How does a nanobody grip a surface that mixes hydrophobic side chains with polar groups and exposed backbone? Covering nonpolar atoms is generally favorable, but polar atoms that lose their water need new partners. That is the problem posed by this target, an EthD domain-containing protein from Hyphomicrobiales.

Target sequence: MSTKLVVMYPKPADPAQFDSYFRGTHAPLVAKMPGLRSSSFGPVSGPDGGEGPYFWIFVGTWDSKDALGAALSSPEGQTAVADIPNYSPDAPTIAVIDSTDV

Starting nanobody: EVQLLESGGGEVQPGGSLRLSCAASGFTFRWDLDSWYRQAPGKQREWVSTIFWDGIAIYAESVKGRFTISRDNAKNTLYLQMSSLRAEDTAVYYCAKSVLTKRGKRYIGPEYWGQGTLVTVKP

The two are predicted to dock like this:
Amino acid sequence: MSTKLVVMYPKPADPAQFDSYFRGTHAPLVAKMPGLRSSSFGPVSGPDGGEGPYFWIFVGTWDSKDALGAALSSPEGQTAVADIPNYSPDAPTIAVIDSTDV
Amino acid sequence: EVQLLESGGGEVQPGGSLRLSCAASGFTFRWDLDSWYRQAPGKQREWVSTIFWDGIAIYAESVKGRFTISRDNAKNTLYLQMSSLRAEDTAVYYCAKSVLTKRGKRYIGPEYWGQGTLVTVKP
């Protein structure tokens, strides 16, 4: 029983710059967010290796929606969110999962 | 200069409803992450709800299913619709905004707070 924040990015004008910035700058900022239990991210493709519906997806896991809300309200969370325009010219799509581990 | 003004508070019976508003001025929206907080007498300020720039909302467990956060970007106004109110919802309610600028400069919300609006749910 956990809460996942899913951030789905559209294709940027410069995919190589997005990739480099996300891995080198953005991900370290996200790692500082309080209560973050785990995260994963990377480029997205379709099942056949072609283009997927998004360019890049980030998934972060917290213990609860309360923990996620506290993380987003923290200075570290606000810093991470404020960094997004530096590598993604268009706003990503956000989803929240009430996650059941199997 | 950023200004936030909460309104819509008042006294209500248990089970009642209120709609809070937060009018914002002094900056231009882009990718807003907006929140409501509350502070009961003698307690620390607690998070209530957040709405993301794409309209997705998350809620504290204590208010889930009873409160709805929304935003009208044309009016630069954040709302909190509260229903099924309980005595434990009595608090001063505050809005807070985090605003992403086009140049990546950060406006720190919840450091942009209004003066709050009091909600009293009668015993």
């Amino acid at each position: 029983m956990s809460t996942k924040l899913v951030v789905m990015y559209p294709k940027p004008a410069d995919p190589a710059q997005f990739d480099s910035y996300f891995r080198g700058t953005h991900a370290p900022l996200v790692a500082k967010m309080p209560g973050l239990r785990s995260s994963s991210f990377g480029p997205v493709s379709g099942p056949d290796g072609g283009e997927g519906p998004y360019f890049w997806i980030f998934v972060g896991t917290w213990d609860s929606k309360d923990a996620l809300g506290a993380a987003l309200s923290s200075p570290e969370g606000q810093t991470a969110v404020a960094d997004i325009p530096n590598y993604s010219p268009d706003a990503p799509t956000i989803a929240v999962i009430d996650s059941t581990d199997v | 200069e950023v200004q936030l003004l909460e309104s819509g508070g008042g006294e209500v019976q248990p089970g009642g409803s209120l709609r809070l508003s937060c009018a914002a001025s002094g900056f231009t929206f882009r990718w807003d992450l907006d929140s409501w907080y509350r502070q009961a007498p003698g307690k620390q300020r607690e998070w209530v709800s957040t709405i993301f720039w794409d309209g997705i909302a998350i809620y504290a467990e204590s208010v889930k299913g009873r409160f709805t956060i929304s935003r009208d970007n044309a009016k630069n106004t954040l709302y909190l619709q509260m229903s099924s109110l309980r005595a434990e919802d009595t608090a001063v309610y505050y809005c807070a905004k985090s605003v992403l600028t086009k140049r990546g400069k950060r406006y720190i919300g919840p450091e942009y707070w209004g003066q709050g609006t009091l909600v009293t749910v009668k015993p």

All structures and effects on binding described here are computed by a predictive model, not measured. Numbering runs sequentially along each chain, without an antibody scheme.

At the start, the binder's CDR1 lies against a target helix and the loop after it, CDR2 meets the strand around target I94, and CDR3 and the framework touch helices. Each design is compared with the reference, the best sequence so far, which is replaced only when a design improves on it.

What does W to V at position 53 do? In CDR2, W53 rests against target P92 and I94 and hydrogen-bonds to the P92 backbone.

Result: The substitution is predicted to be deleterious, and no reliable pose emerges. Valine probably cannot replace the broad ring, and its side chain cannot donate a hydrogen bond.

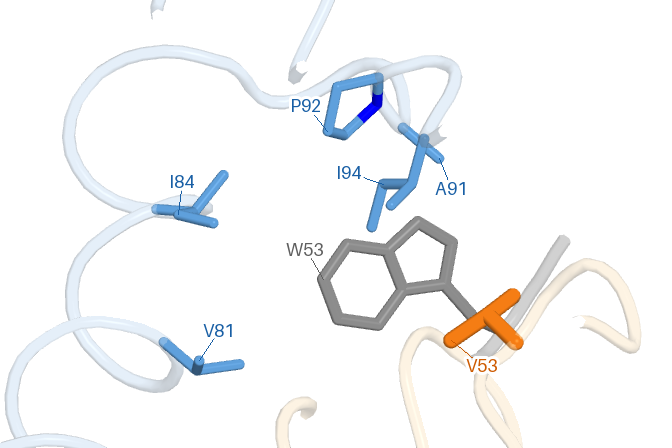
W to V at position 53, with the old side chain gray, the new one orange, and target residues including P92 and I94 blue. Throughout, dashed lines are the polar contacts of just the one model drawn; the text counts only contacts that most of the models share.

What about W to R at position 53, the same contact with target P92 and I94?

Result: This is also expected to hurt, and the binder's placement is uncertain. Arginine has length and hydrogen-bond donors, but its charge and flexibility may suit this nonpolar patch poorly.

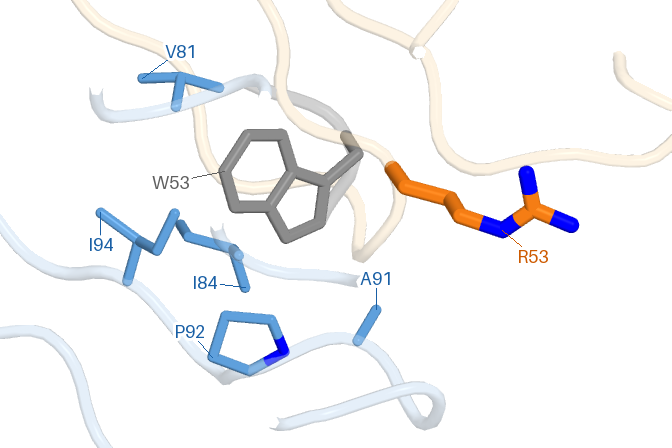
W to R at position 53, near target V81, I84, P92 and I94.

How does E to L at position 111 fare? This CDR3 glutamate has no consistent contact with the target.

Result: Predicted to be beneficial, this design becomes the reference. L111 lies against target Q78, while binder R106 reaches target N86 and binder Y107 meets target P85 and hydrogen-bonds to the N86 backbone. Leucine may help CDR3 settle along the helix.

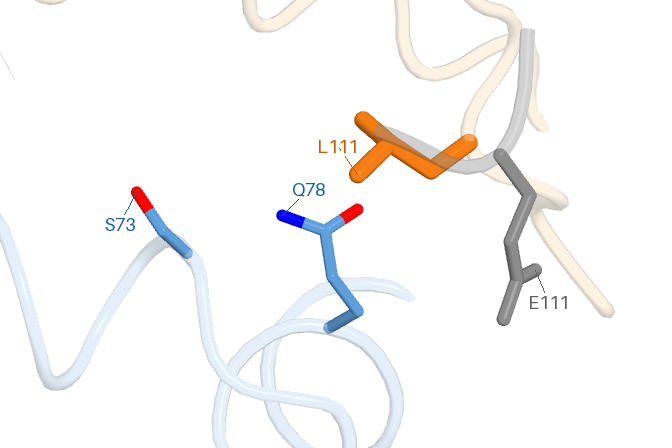
E to L at position 111, near target S73 and Q78, with the old binder overlaid on the new pose.

What follows from D to F at position 54? In CDR2, D54 touches target I94 and hydrogen-bonds to its backbone.

Result: The substitution is predicted to be strongly deleterious, leaving no dependable pose. A bulky ring with no polar atoms is probably a poor partner for exposed strand backbone.

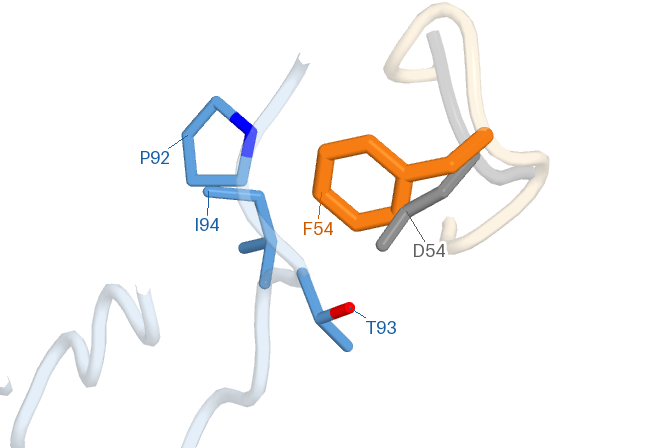
D to F at position 54, overlaid on the earlier pose beside target P92, T93 and I94.

What happens with W to T at position 31? This CDR1 tryptophan spreads across target I84, P85, D90, A91 and P92.

Result: Threonine is expected to hurt, and the complex cannot be modelled with confidence. It is likely too small to span both helix and loop.

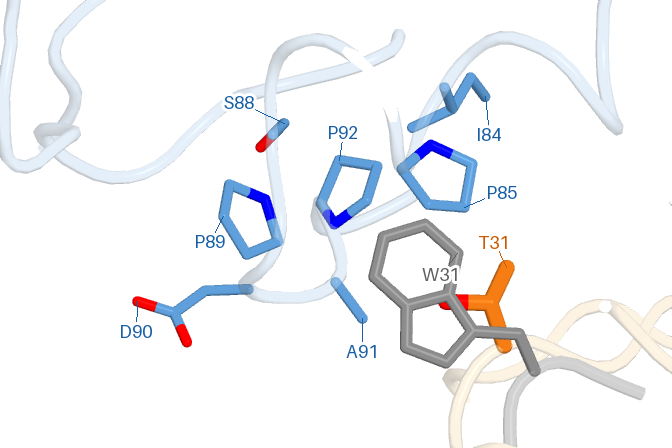
W to T at position 31, with target I84, P85 and the loop from S88 to P92.

How do R to K at position 30 and I to W at position 56 act together? R30 in CDR1 makes no lasting contact, and I56 in CDR2 only grazes target I94 and V96.

Result: The pair is expected to hurt badly and yields no trustworthy pose. Tryptophan may crowd the strand, though its effect cannot be separated from the lysine's.

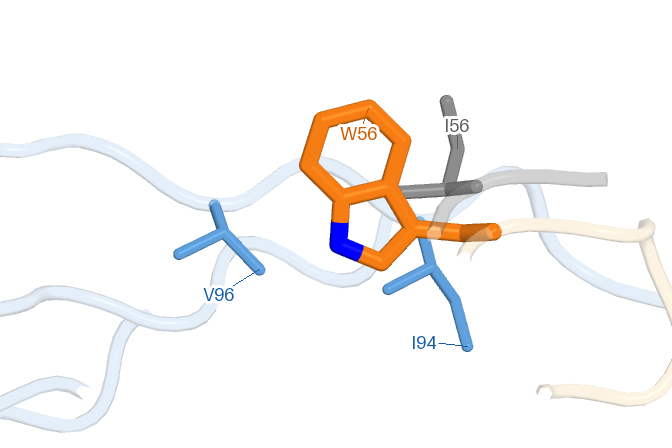
I to W at position 56, beside target I94 and V96.

What comes of W to Y at position 53 with Y to H at position 107? W53 contacts target V81, I84, P92 and I94 and bonds to the P92 backbone. Y107 in CDR3 touches target P85 and bonds to target N86 through a backbone group.

Result: This design is predicted to be highly deleterious, with the pose unresolved. Both rings shrink, so either or both could be giving up useful contact.

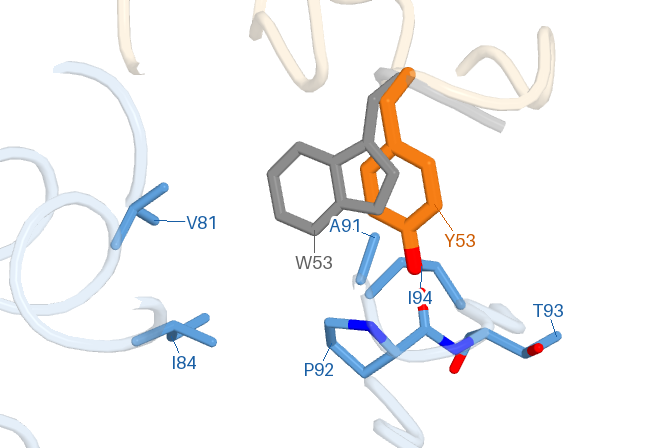
W to Y at position 53, overlaid on the earlier pose near target V81, I84, P92 and I94.

And I to Y at position 108 with L to Q at position 111? In CDR3, I108 brushes target A82, and L111 leans on target Q78.

Result: Together they are predicted to be deleterious. The binder shifts, with Y108 meeting target P75 and Q111 finding no steady partner. Binder Y37 loses its hydrogen bond and packing with target S73, while binder R30 gains a bond to the target P89 backbone. The new contacts apparently do not repay those lost, but neither substitution can be blamed alone.

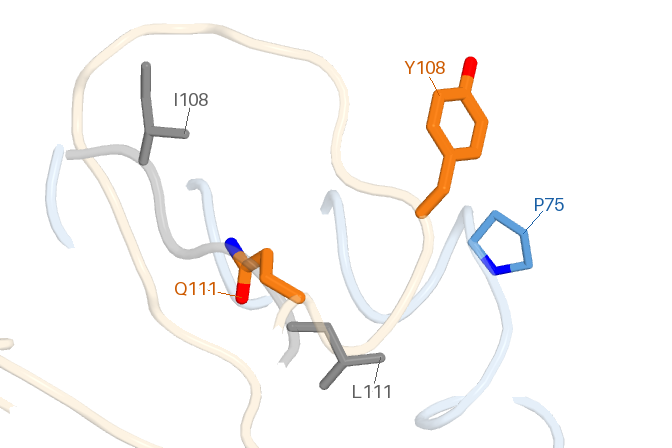
I to Y at position 108 and L to Q at position 111, with target P75 and the old binder overlaid on the new pose.

What does L to A at position 100 do? This CDR3 leucine sits against target A82 and P85.

Result: Alanine is expected to help and joins L111 in the reference. It only skims target A82, and binder R106 loses its packing against target N86, so the contacts do not explain the gain.

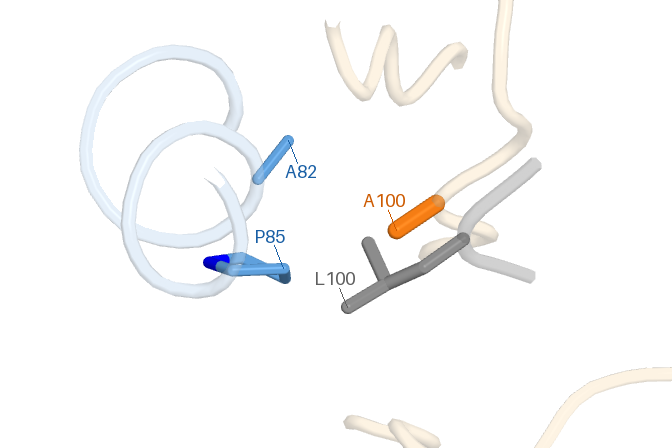
L to A at position 100, beside target A82 and P85.

How do W to E at position 53 and S to K at position 98 fare? W53 covers target V81, P92 and I94 and bonds to the P92 backbone, while S98 in CDR3 hydrogen-bonds to target Q78.

Result: A large deleterious effect is predicted, with no reliable pose. Placing charges near hydrophobic surface may be costly, although the share of each substitution is unknown.

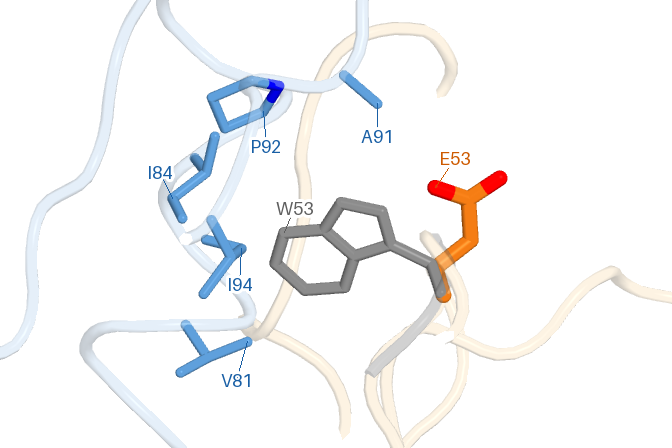
W to E at position 53, overlaid on the earlier pose near target V81, P92 and I94.

What about D to I at position 54, where aspartate touches target I94 and bonds to its backbone?

Result: Isoleucine is expected to hurt greatly, and the binder cannot be placed confidently. Like phenylalanine, it has no side-chain hydrogen bond to offer, which suggests that this position needs a polar group.

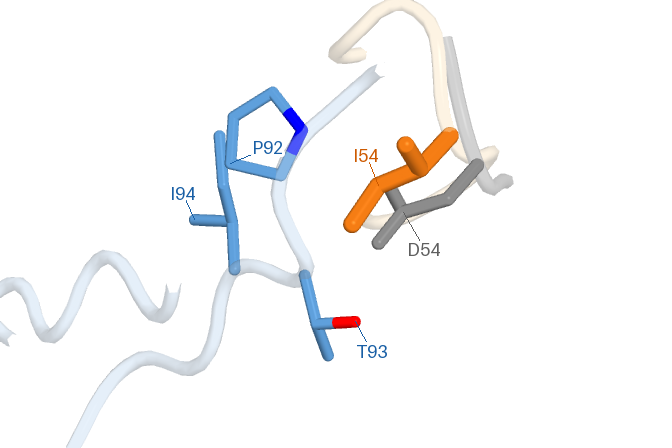
D to I at position 54, beside target P92, T93 and I94.

What follows from S to I at position 98? The serine hydrogen-bonds to target Q78.

Result: The substitution is predicted to be beneficial and is carried forward. I98 gives up the bond but packs against target Q78 and V81. Covering this helix face is probably worth more than a hydrogen bond that water could also supply.

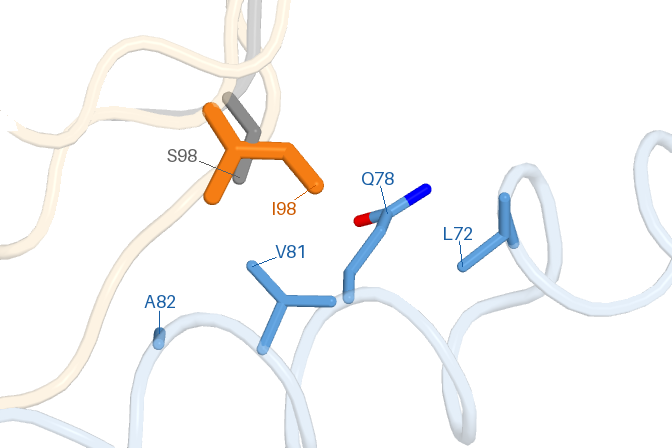
S to I at position 98, among target L72, Q78, V81 and A82.

What happens with I to T at position 56 and I to V at position 108? Both isoleucines make only glancing contact, I56 with target I94 and V96, and I108 with target A82.

Result: The pair is expected to help, and both enter the reference. T56 packs against target I94 and hydrogen-bonds to its backbone, while V108 stays at the fringe of target A82. The new bond is a plausible cause, but no design isolates it.

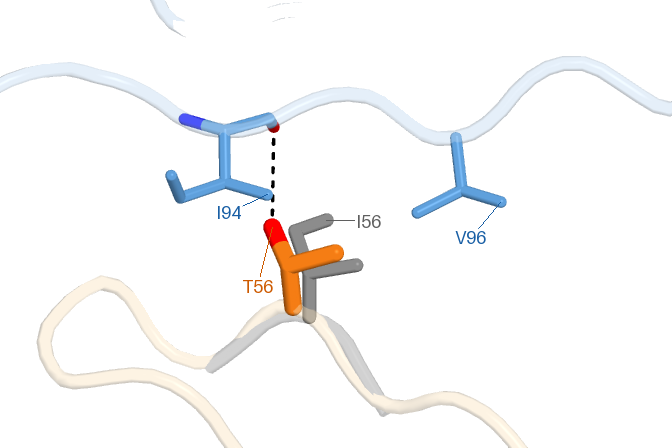
I to T at position 56, beside target I94 and V96.

How does D to N at position 54 fare? The aspartate still contacts target I94 and bonds to its backbone.

Result: Asparagine is predicted to be beneficial and is kept. It preserves both interactions, while binder I58 gains contact with target K65 and binder W31 loses target P92. A neutral amide of similar size may satisfy the backbone without the cost of partly burying a charge.

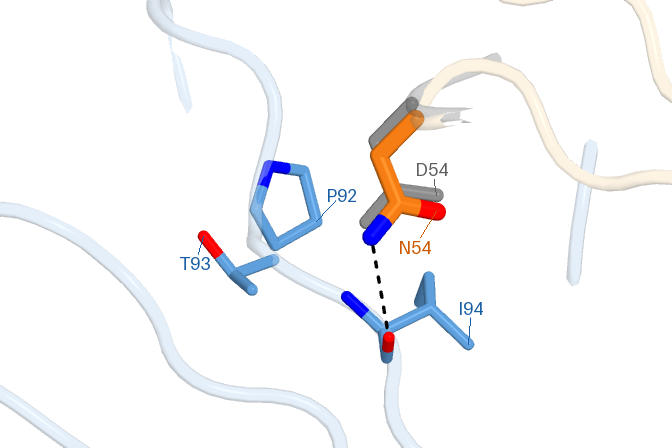
D to N at position 54, beside target P92, T93 and I94.

What does W to M at position 53 do? Here the tryptophan touches target V81, I84, P92 and I94 and bonds to the P92 backbone.

Result: Methionine is expected to hurt severely. It keeps target P92 and I94 but loses V81, I84 and the hydrogen bond, and binder T56 no longer packs against I94. Hydrophobicity alone seems insufficient without the indole's breadth and donor.

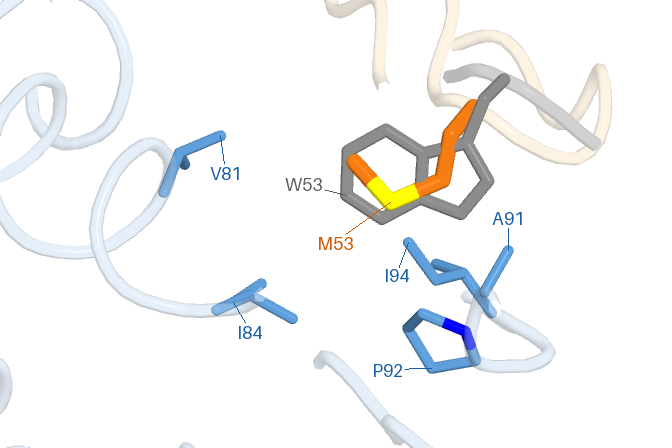
W to M at position 53, near target V81, I84, P92 and I94.

What comes of L to M at position 33? This CDR1 leucine rests on target V81.

Result: The substitution is predicted to be neutral, so L33 stays. M33 reaches target L72 as well as V81, but binder F52 loses target L5, and binder W31 trades target P89 for P92. These changes may roughly cancel.

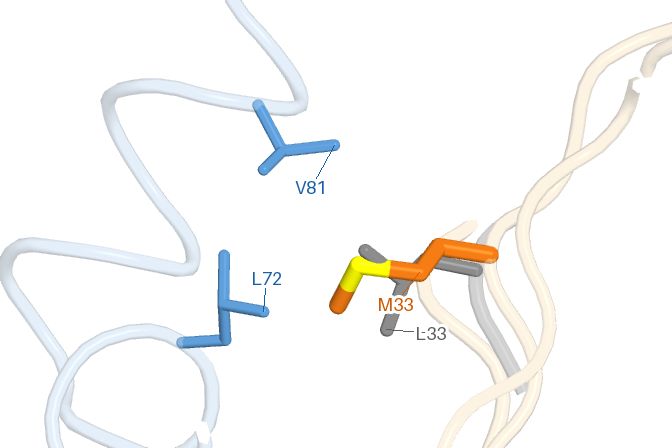
L to M at position 33, beside target L72 and V81.

What about L to W at position 111, where leucine lies against target Q78?

Result: Little difference is expected, and the reference keeps L111. W111 touches target S73 and Q78, while binder W53 loses target I84 and binder W31 exchanges target P89 for P92. The position appears to tolerate extra bulk without profiting from it.

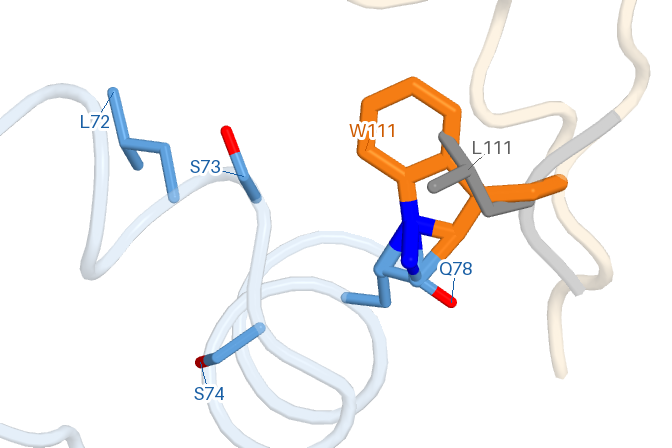
L to W at position 111, near target L72, S73, S74 and Q78.

The best design overall is the reference established by D to N at position 54. It carries N54, T56, I98, A100, V108 and L111, has a confidently modelled interface, and is predicted to be far better than the start.

Its sequence: EVQLLESGGGEVQPGGSLRLSCAASGFTFRWDLDSWYRQAPGKQREWVSTIFWNGTAIYAESVKGRFTISRDNAKNTLYLQMSSLRAEDTAVYYCAKIVATKRGKRYVGPLYWGQGTLVTVKP

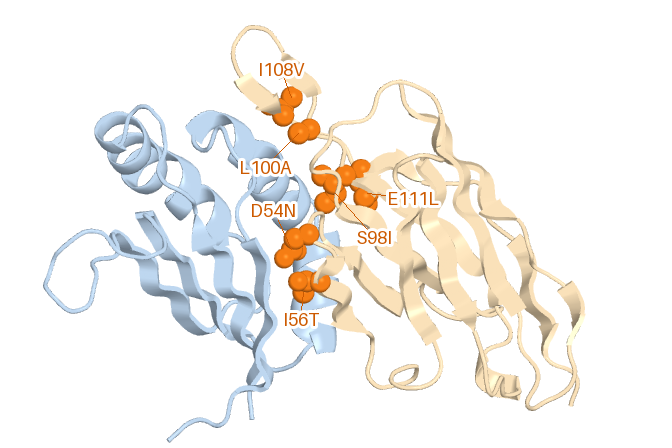
The whole final complex, with the target pale blue, the binder pale orange and side chains that differ from the start as orange spheres.

What, then, does this target want from a binder? The predictions favor two tryptophans, W31 across the target's helix and loop from I84 to A91, and W53 spanning target V81, I84, P92 and I94 with a hydrogen bond to the P92 backbone. Beside the target I94 backbone, they favor small, neutral hydrogen-bonding side chains, namely N54 and, less certainly, T56. Along the helix from target Q78 to P85, they favor nonpolar ones: isoleucine at binder position 98, a small alanine at 100, and leucine or tryptophan at 111. Binder Y37, W47, F52, I58, R106 and Y107 also contribute modelled contacts, though none is tested alone.

The predictions argue against replacing W31 or W53 and against hydrophobic side chains at position 54. Paired substitutions also cast doubt on large rings at 56 and 108 and on a charge at 98. Overall, they favor nonpolar cover for the helix face and compact polar partners for the exposed strand.